Antibody Fv variants against a BolA family regulator

The target is a BolA family transcriptional regulator from Marinimicrobia bacterium.

Target sequence: MLDQIEKQIRANLDVSHFEIRDDSEMHSGHSGNSSGGGHFTALIVSADFHGLPLLKRHRLVYHALGDLMGGSIHAFSMKTLTPDEIDSD

Starting heavy chain (HC) and light chain (LC), each numbered sequentially: VH: EVQLVESGGGLVQPGGSLRLSCAASGFTFSDNPMNWVRQAPGKGLEWVGEIKNKADSYTTHYAESVKGRFTISRDDSKNSLYLQMNSLKTEDTAVYYCARLFVVYDEEFIFPRGLNPWGQGTTVTVSS VL: DIVMTQTPLSLSVTPGQPASISCKSSQSLVNDDDIILLNWVLQKPGQSPQRLIYEASRRASGVPDRFSGSGSGTDFTLKISRVEAEDVGVYYCMQDLKGITFGQGTKLEIK

Predicted structure:
């Protein structure tokens, strides 16, 4: 699942750095009975975010994820940075 | 797989009642507004109504043509959507689809993504 | 109620040729977050409707890139750059800004 998410993101955005973890077990409980999607947390660094406010950055990521959102992905927490924002810090 | 499956269609006389069900799987049903859409034989798509999610207090809205006769409800614990149809008319003859209004929620942001998925439909025939 | 008007209502196209469908809304479909709530839905013969385009121009997953949507405000267009036999069906524009309203549909046929 994580490899599929990264592949989907990189196919649609110019990504210089990508980190992701699966947080689904922390939210789903131990029953193993799930009809929903997973919970993921990502760091995405992309030049495509230049000049965009947070809402538009998130919109680009949700577009890139396509049908994974609301199917295999229930929740997607993200930090969206430009390369300059990393270098500045 | 994200799926919606309708059931409960059939033949009913004018003035009768019928209850349709829609079973959801493969997504968190409780997060999404749900809709009923119908299609009369040889005609286009007609919105019937909606039911919001829990965050919007399960508010319902209906097309004028069905208002007062149809009632939409949902049971989030059963991943199920319902359409109670009363005082049926021959004009209500149609295939009835359930459809999820796909909405991505992000902190303060809401990203509507249209109706997806659609069920296979269930046929209601109102005839004497 | 937001009224959605499609033109043409029927379209007959030679395979390999382009097609274009217009949709006009009675009011702007832009929400408070500057998102355009115009969708295109395709119903192939004997099938359930399926999502084709959302946000006026964003293709749903699995939709070929020969489909493109454009427009803003009240005027929208769906284009198919090269029509194929599998593209036959009825195309509906749909707004989801205030309730849901469909256009009348455009039947696409191969001539």
């Amino acid at each position: 699942m994580l490899d599929q998410i990264e592949k989907q993101i990189r196919a649609n955005l110019d990504v210089s750095h990508f980190e992701i973890r699966d947080d689904s077990e922390m939210h789903s409980g131990h029953s193993g009975n799930s009809s929903g999607g997973g919970h993921f947390t990502a760091l995405i660094v992309s030049a495509d975010f230049h000049g965009l406010p947070l809402l538009k950055r998130h919109r680009l990521v949700y577009h890139a994820l396509g049908d994974l959102m609301g199917g295999s992905i229930h929740a997607f927490s993200m930090k969206t940075l430009t390369p300059d924002e990393i270098d500045s810090d | 797989e994200v799926q919606l499956v309708e059931s409960g269609g059939g033949l009913v006389q004018p003035g009768g009642s019928l209850r349709l069900s829609c079973a959801a799987s493969g997504f968190t049903f409780s997060d999404n507004p749900m809709n009923w859409v119908r299609q009369a034989p040889g005609k286009g798509l007609e919105w019937v109504g909606e039911i919001k999610n829990k965050a919007d207090s399960y508010t319902t809205h209906y097309a004028e043509s069905v208002k007062g006769r149809f009632t939409i409800s949902r049971d989030d614990s059963k991943n199920s959507l319902y359409l109670q149809m009363n005082s049926l008319k021959t004009e209500d003859t149609a295939v009835y689809y359930c459809a999820r209004l796909f909405v991505v929620y992000d902190e303060e942001f809401i990203f509507p993504r249209g109706l997806n998925p659609w069920g296979q439909g269930t046929t209601v025939t109102v005839s004497s | 109620d937001i009224v959605m008007t499609q033109t043409p209502l029927s379209l007959s196209v030679t395979p390999g040729q382009p097609a274009s469908i217009s949709c006009k809304s009675s009011q702007s479909l832009v929400n408070d977050d500057d998102i355009i709530l115009l969708n295109w839905v395709l119903q192939k013969p004997g099938q359930s409707p399926q999502r084709l385009i959302y946000e006026a121009s964003r293709r749903a997953s699995g939709v070929p890139d020969r489909f493109s949507g454009s427009g803003s405000g009240t005027d929208f267009t769906l284009k198919i750059s090269r029509v194929e036999a599998e593209d036959v069906g009825v195309y509906y524009c749909m707004q989801d800004l205030k309730g849901i309203t469909f256009g009348q549909g455009t039947k696409l046929e191969i001539k």

Nothing here was measured; all structures and effects on binding are model predictions.

Trial 1 makes the change HC Val104Leu in CDR-H3, where valine rests against target Tyr62 and Met69. Computed binding holds level, so the start remains the working design. Leucine touches the same pair, suggesting that either aliphatic side chain fits. Elsewhere, LC Glu55 gains a salt bridge to target Arg59.

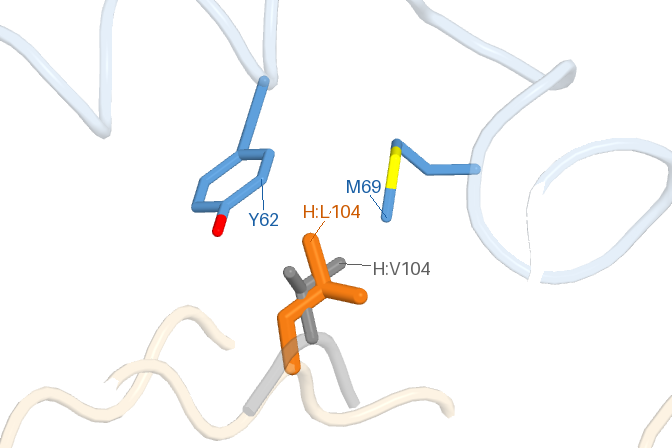
HC Val104Leu beside target Tyr62 and Met69, with the old side chain gray, the new one orange and target residues blue. Only one of the repeated predictions is pictured each time, with dashes for its possible hydrogen bonds; the description keeps to bonds found in a majority of the models.

Trial 2, LC Glu55Asp, shortens a CDR-L2 acid that only grazes target Arg59. The change is predicted to be harmless but brings no gain and is set aside. Aspartate forms a salt bridge with that arginine, which alone seems to add little.

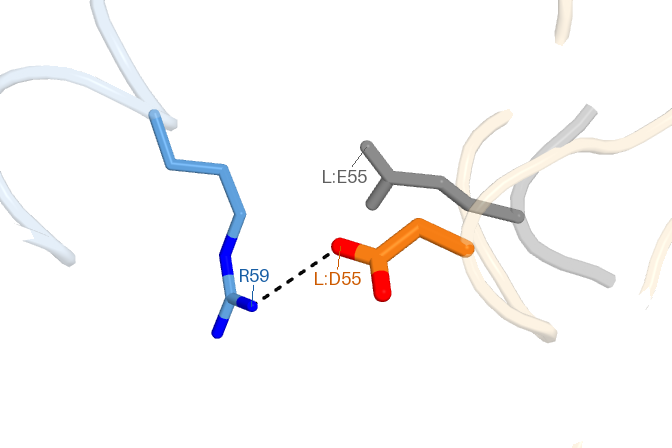
LC Glu55Asp beside target Arg59.

Trial 3 is HC Asp106Ser. This CDR-H3 aspartate lies against target His58 and Tyr62 and hydrogen-bonds to both. Computed binding goes down, and aspartate stays. The variant cannot be placed reliably on the target; serine is probably too short, or lacks the charge, to hold both partners.

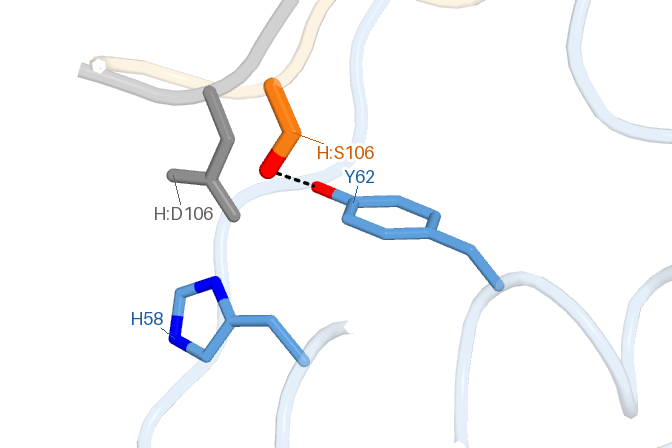
HC Asp106Ser with target His58 and Tyr62.

Trial 4, HC Thr28Pro, replaces a CDR-H1 threonine that touches and hydrogen-bonds to target His74. The variant matches the working design in silico and is not kept. Proline retains the contact without the hydrogen bond, so that bond appears dispensable.

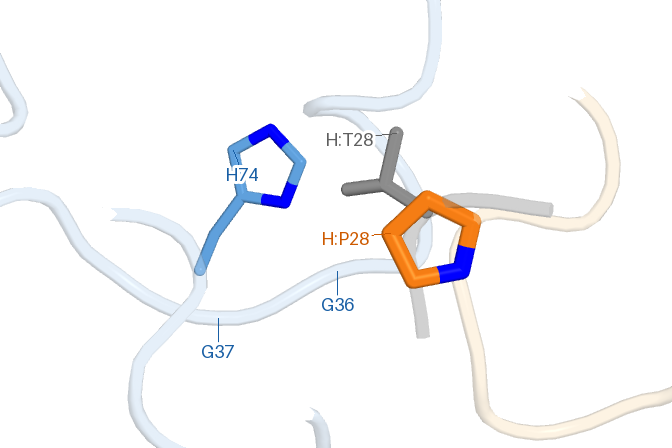
HC Thr28Pro near target Gly36, Gly37 and His74.

Trial 5 tests LC Ser61Arg in CDR-L2, where serine sits against target Asp67 and hydrogen-bonds to its backbone. The change is predicted to impair binding and is dropped. No dependable structure results. Although arginine complements the acid's charge, its bulk may not suit this close approach.

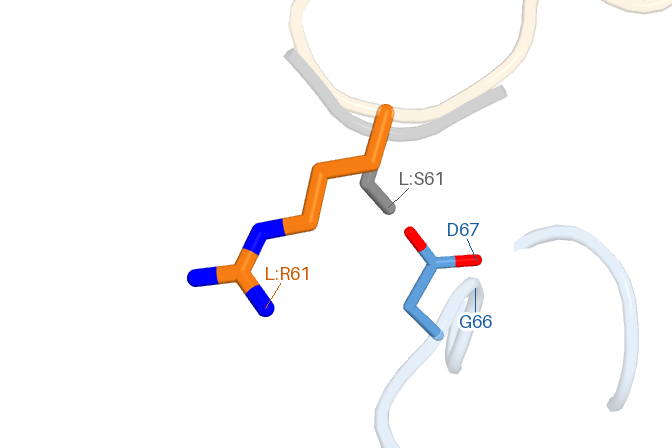
LC Ser61Arg beside target Gly66 and Asp67.

Trial 6, HC Thr28Ala, returns to the threonine bonded to target His74. Computed binding is essentially unchanged, and the working design stands. Alanine hardly reaches the histidine, again suggesting a minor contact. LC Glu55 gains a salt bridge to target Arg59, while LC Ser61 loses its bond to the target Asp67 backbone.

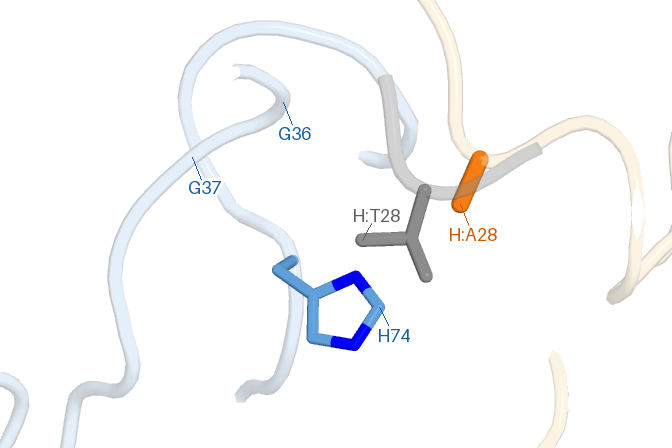
HC Thr28Ala near target Gly36, Gly37 and His74.

Trial 7 combines HC Arg100Asn/LC Ile35Tyr. The CDR-H3 arginine hydrogen-bonds to the backbone of target Gly70, and the CDR-L1 isoleucine brushes target Arg59. The pair underperforms in silico and is discarded. Its placement is uncertain; a lost backbone bond or crowding by tyrosine could be responsible.

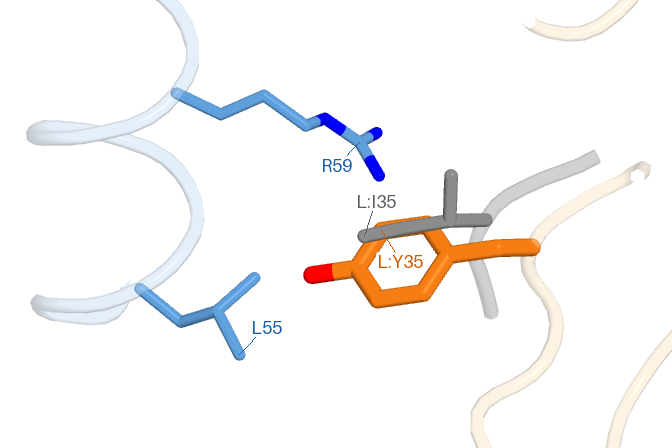
LC Ile35Tyr, laid onto the earlier design's pose, with target Leu55 and Arg59.

Trial 8, HC Gly26Ala, adds a methyl group where CDR-H1 skims target Ser35, Gly70 and Gly71. It is predicted to be neutral and is not adopted. Alanine keeps only faint contact with the two glycines, consistent with a peripheral position.

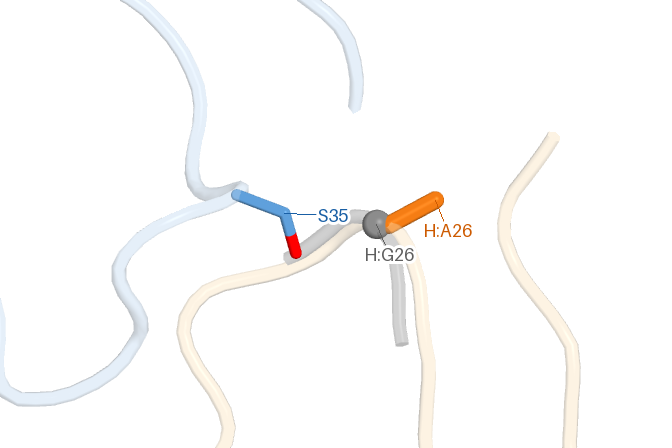
HC Gly26Ala beside target Ser35.

Trial 9 is LC Arg58Tyr. This CDR-L2 arginine leans on target His63 and lies near the likewise positive target Arg59. Computed binding goes up, and the variant becomes the working design. Tyrosine contacts both helical residues, and LC Glu55 gains a salt bridge to target Arg59. Exchanging charge repulsion for aromatic packing is the likely benefit.

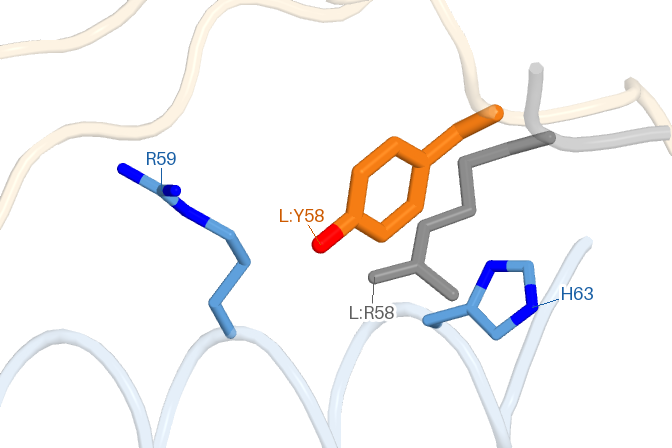
LC Arg58Tyr with target Arg59 and His63.

Trial 10 makes HC Glu108Val/HC Phe111Asp in CDR-H3. The glutamate just reaches target Leu54, while the phenylalanine nestles among target Leu55, His58, Arg59 and Tyr62. Computed binding goes down sharply, and neither change is kept. No reliable pose emerges. Replacing a well-packed ring with a small acid is a plausible cause, though the changes are not separated.

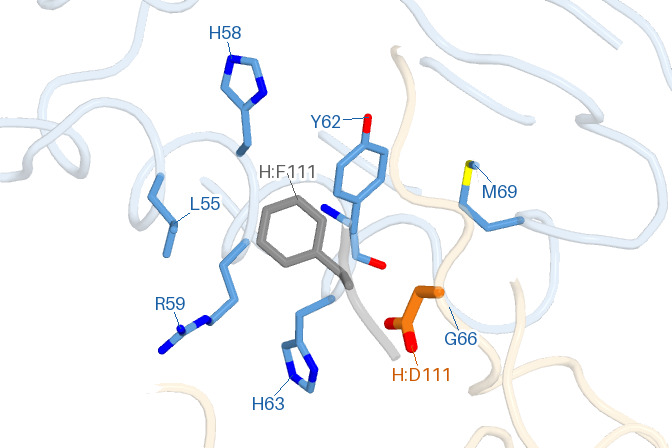
HC Phe111Asp, laid onto the earlier design's pose, with target residues including Leu55, His58, Arg59 and Tyr62.

Trial 11 pairs HC Asp106Leu/LC Ser61Asn. The aspartate hydrogen-bonds to target His58 and Tyr62, and the serine to target Asp67. Together the changes are predicted to be harmful and are dropped. The new contacts are uncertain. Leucine's side chain cannot supply hydrogen bonds, but asparagine may share the blame.

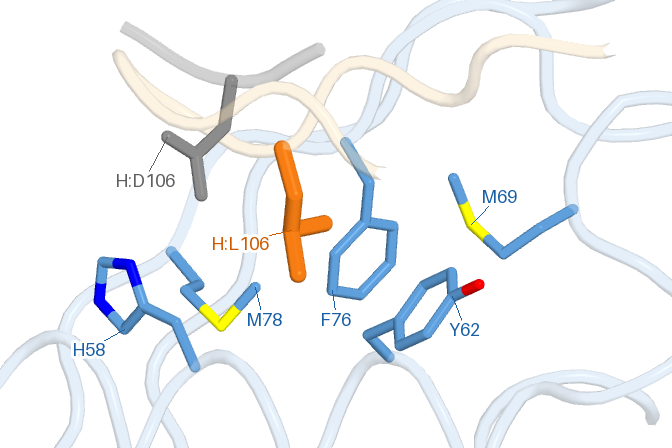
HC Asp106Leu with target His58, Tyr62, Met69, Phe76 and Met78.

Trial 12 is HC Phe111Tyr/LC Glu55Asp. The phenylalanine contacts target Leu55, His58, Arg59 and Tyr62, and the glutamate pairs with that arginine. The variant outperforms the working design in silico and replaces it. HC Tyr111 lies against target Arg59 and Tyr62, and LC Asp55 keeps the salt bridge. HC Phe109 leaves target Leu54 and gains target Arg59 and Tyr62, while the LC Asp34 backbone hydrogen-bonds to the arginine. Fuller enclosure of target Arg59 may explain the gain. LC Glu55Asp alone is neutral in trial 2, but the background differs, so credit stays with the pair.

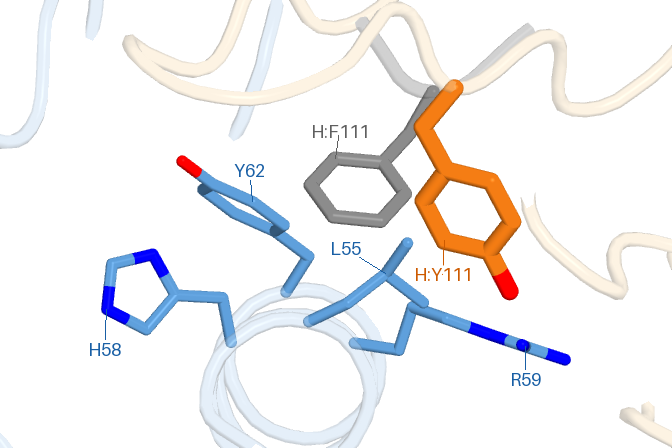
HC Phe111Tyr with target Leu55, His58, Arg59 and Tyr62.

Trial 13 repeats HC Thr28Pro on the new working design, where threonine still hydrogen-bonds to target His74. Computed binding scarcely moves, so threonine remains. Proline only skirts target Gly70 and His74, further evidence that little depends on this side chain.

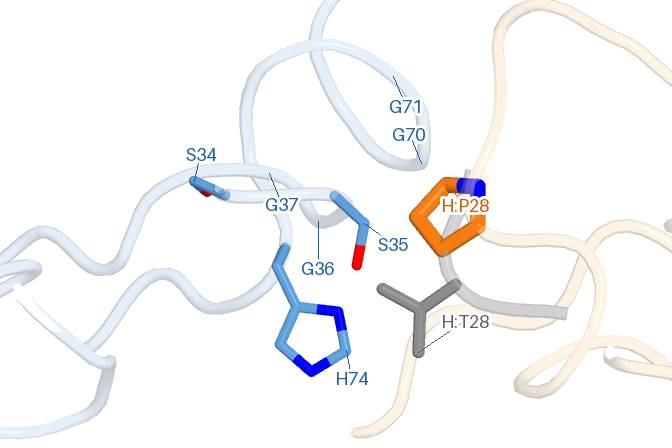
HC Thr28Pro among target residues including Gly70, Gly71 and His74.

Trial 14, HC Asp106Asn, substitutes an amide for the carboxylate bonded to target His58 and Tyr62. It is predicted to impair binding severely and is rejected. The complex has no trustworthy arrangement. Since asparagine is nearly the same size, the site probably needs the negative charge or both acceptor oxygens, which serine and leucine also lack.

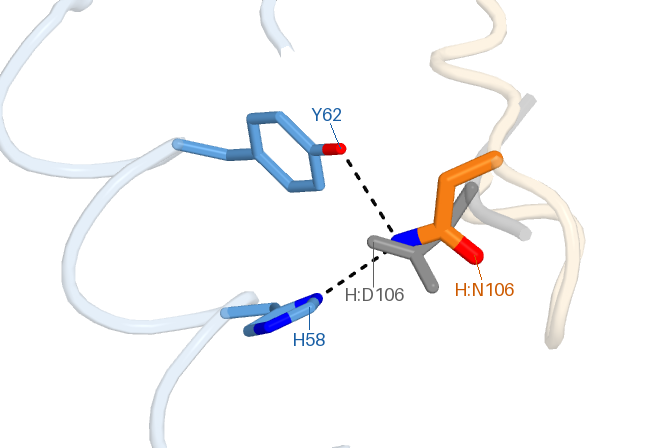
HC Asp106Asn with target His58 and Tyr62.

Trial 15 tests HC Arg113Leu, at a CDR-H3 arginine that hydrogen-bonds to the backbone of target Tyr62. The variant underperforms by a wide margin in silico, and arginine stays. Leucine makes no lasting target contact. HC Phe109 loses target Arg59 and Tyr62, and LC Ile35 replaces LC Asp33 against target Leu55. The arginine may both anchor the loop and position its neighbors.

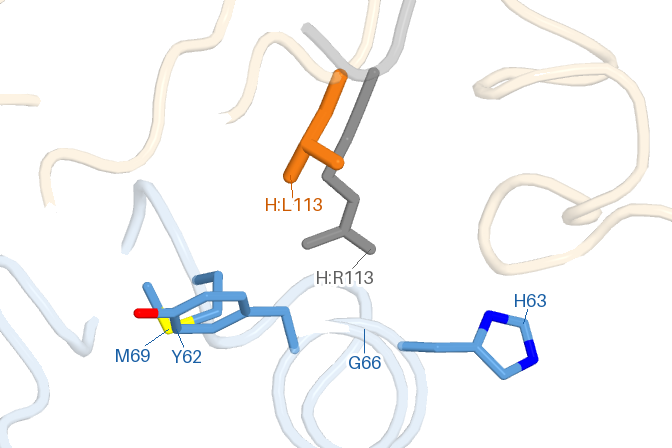
HC Arg113Leu with target Tyr62, His63, Gly66 and Met69.

Trial 16 combines HC Phe109Tyr/LC Ile35Gln. The CDR-H3 phenylalanine spans target Leu55, His58, Arg59 and Tyr62, while the isoleucine lightly touches that arginine. Computed binding goes down, and the pair is left out. HC Tyr109 retains only target Leu55, which HC Tyr111 now touches and hydrogen-bonds at the backbone. Target Arg59 gains contact with LC Gln35 and a bond to the LC Asp33 backbone, but loses its salt bridge to LC Asp55. The lost packing and ion pair probably outweigh the gains, with neither change isolated.

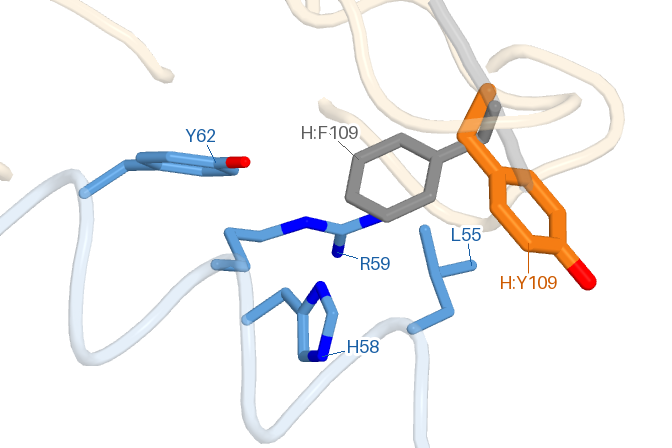
HC Phe109Tyr with target Leu55, His58, Arg59 and Tyr62.

Trial 17, HC Glu108Tyr, replaces the glutamate at the edge of target Leu54. The change is predicted to be helpful and joins the working design. Tyrosine settles against target Leu54 and His58, although HC Phe109 loses target Tyr62. A ring likely covers this partly nonpolar patch better than a flexible acid.

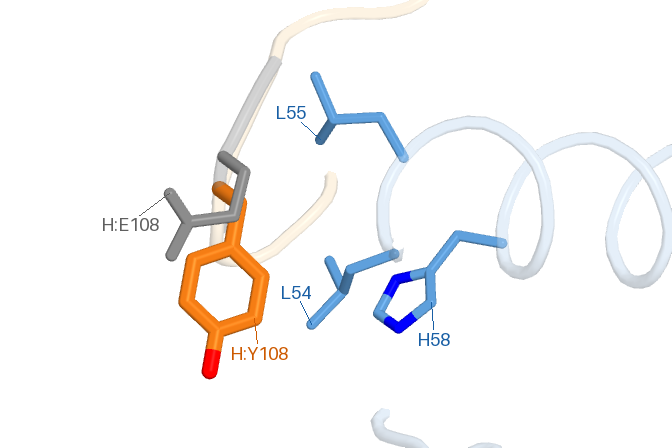
HC Glu108Tyr with target Leu54, Leu55 and His58.

The best design overall carries HC Glu108Tyr/HC Phe111Tyr/LC Glu55Asp/LC Arg58Tyr. It far outperforms the start in silico, and its interface is predicted with moderate confidence.

Final sequence: VH: EVQLVESGGGLVQPGGSLRLSCAASGFTFSDNPMNWVRQAPGKGLEWVGEIKNKADSYTTHYAESVKGRFTISRDDSKNSLYLQMNSLKTEDTAVYYCARLFVVYDEYFIYPRGLNPWGQGTTVTVSS VL: DIVMTQTPLSLSVTPGQPASISCKSSQSLVNDDDIILLNWVLQKPGQSPQRLIYDASYRASGVPDRFSGSGSGTDFTLKISRVEAEDVGVYYCMQDLKGITFGQGTKLEIK

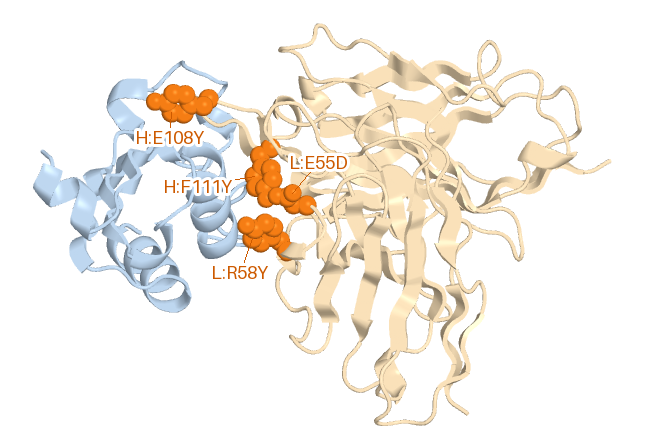
The final complex, with the target pale blue, the binder pale orange and side chains that differ from the start as orange spheres.

The predictions favor a binder that covers the target's helical face from Leu54 to His63 with aromatic rings: tyrosines at HC 108, HC 111 and LC 58, and phenylalanine at HC 109. They favor aspartate at HC 106 for target His58 and Tyr62, arginine at HC 113 for the target Tyr62 backbone, and an acid at LC 55 facing target Arg59. Valine or leucine serves at HC 104 beside target Met69, small serine suits LC 61, and HC 26 and HC 28 tolerate the changes tried. They argue against positive charge near target Arg59, bulky arginine at LC 61 and, less certainly, an acid at HC 111. The clearest predicted hazards are neutralizing HC Asp106 and removing HC Arg113.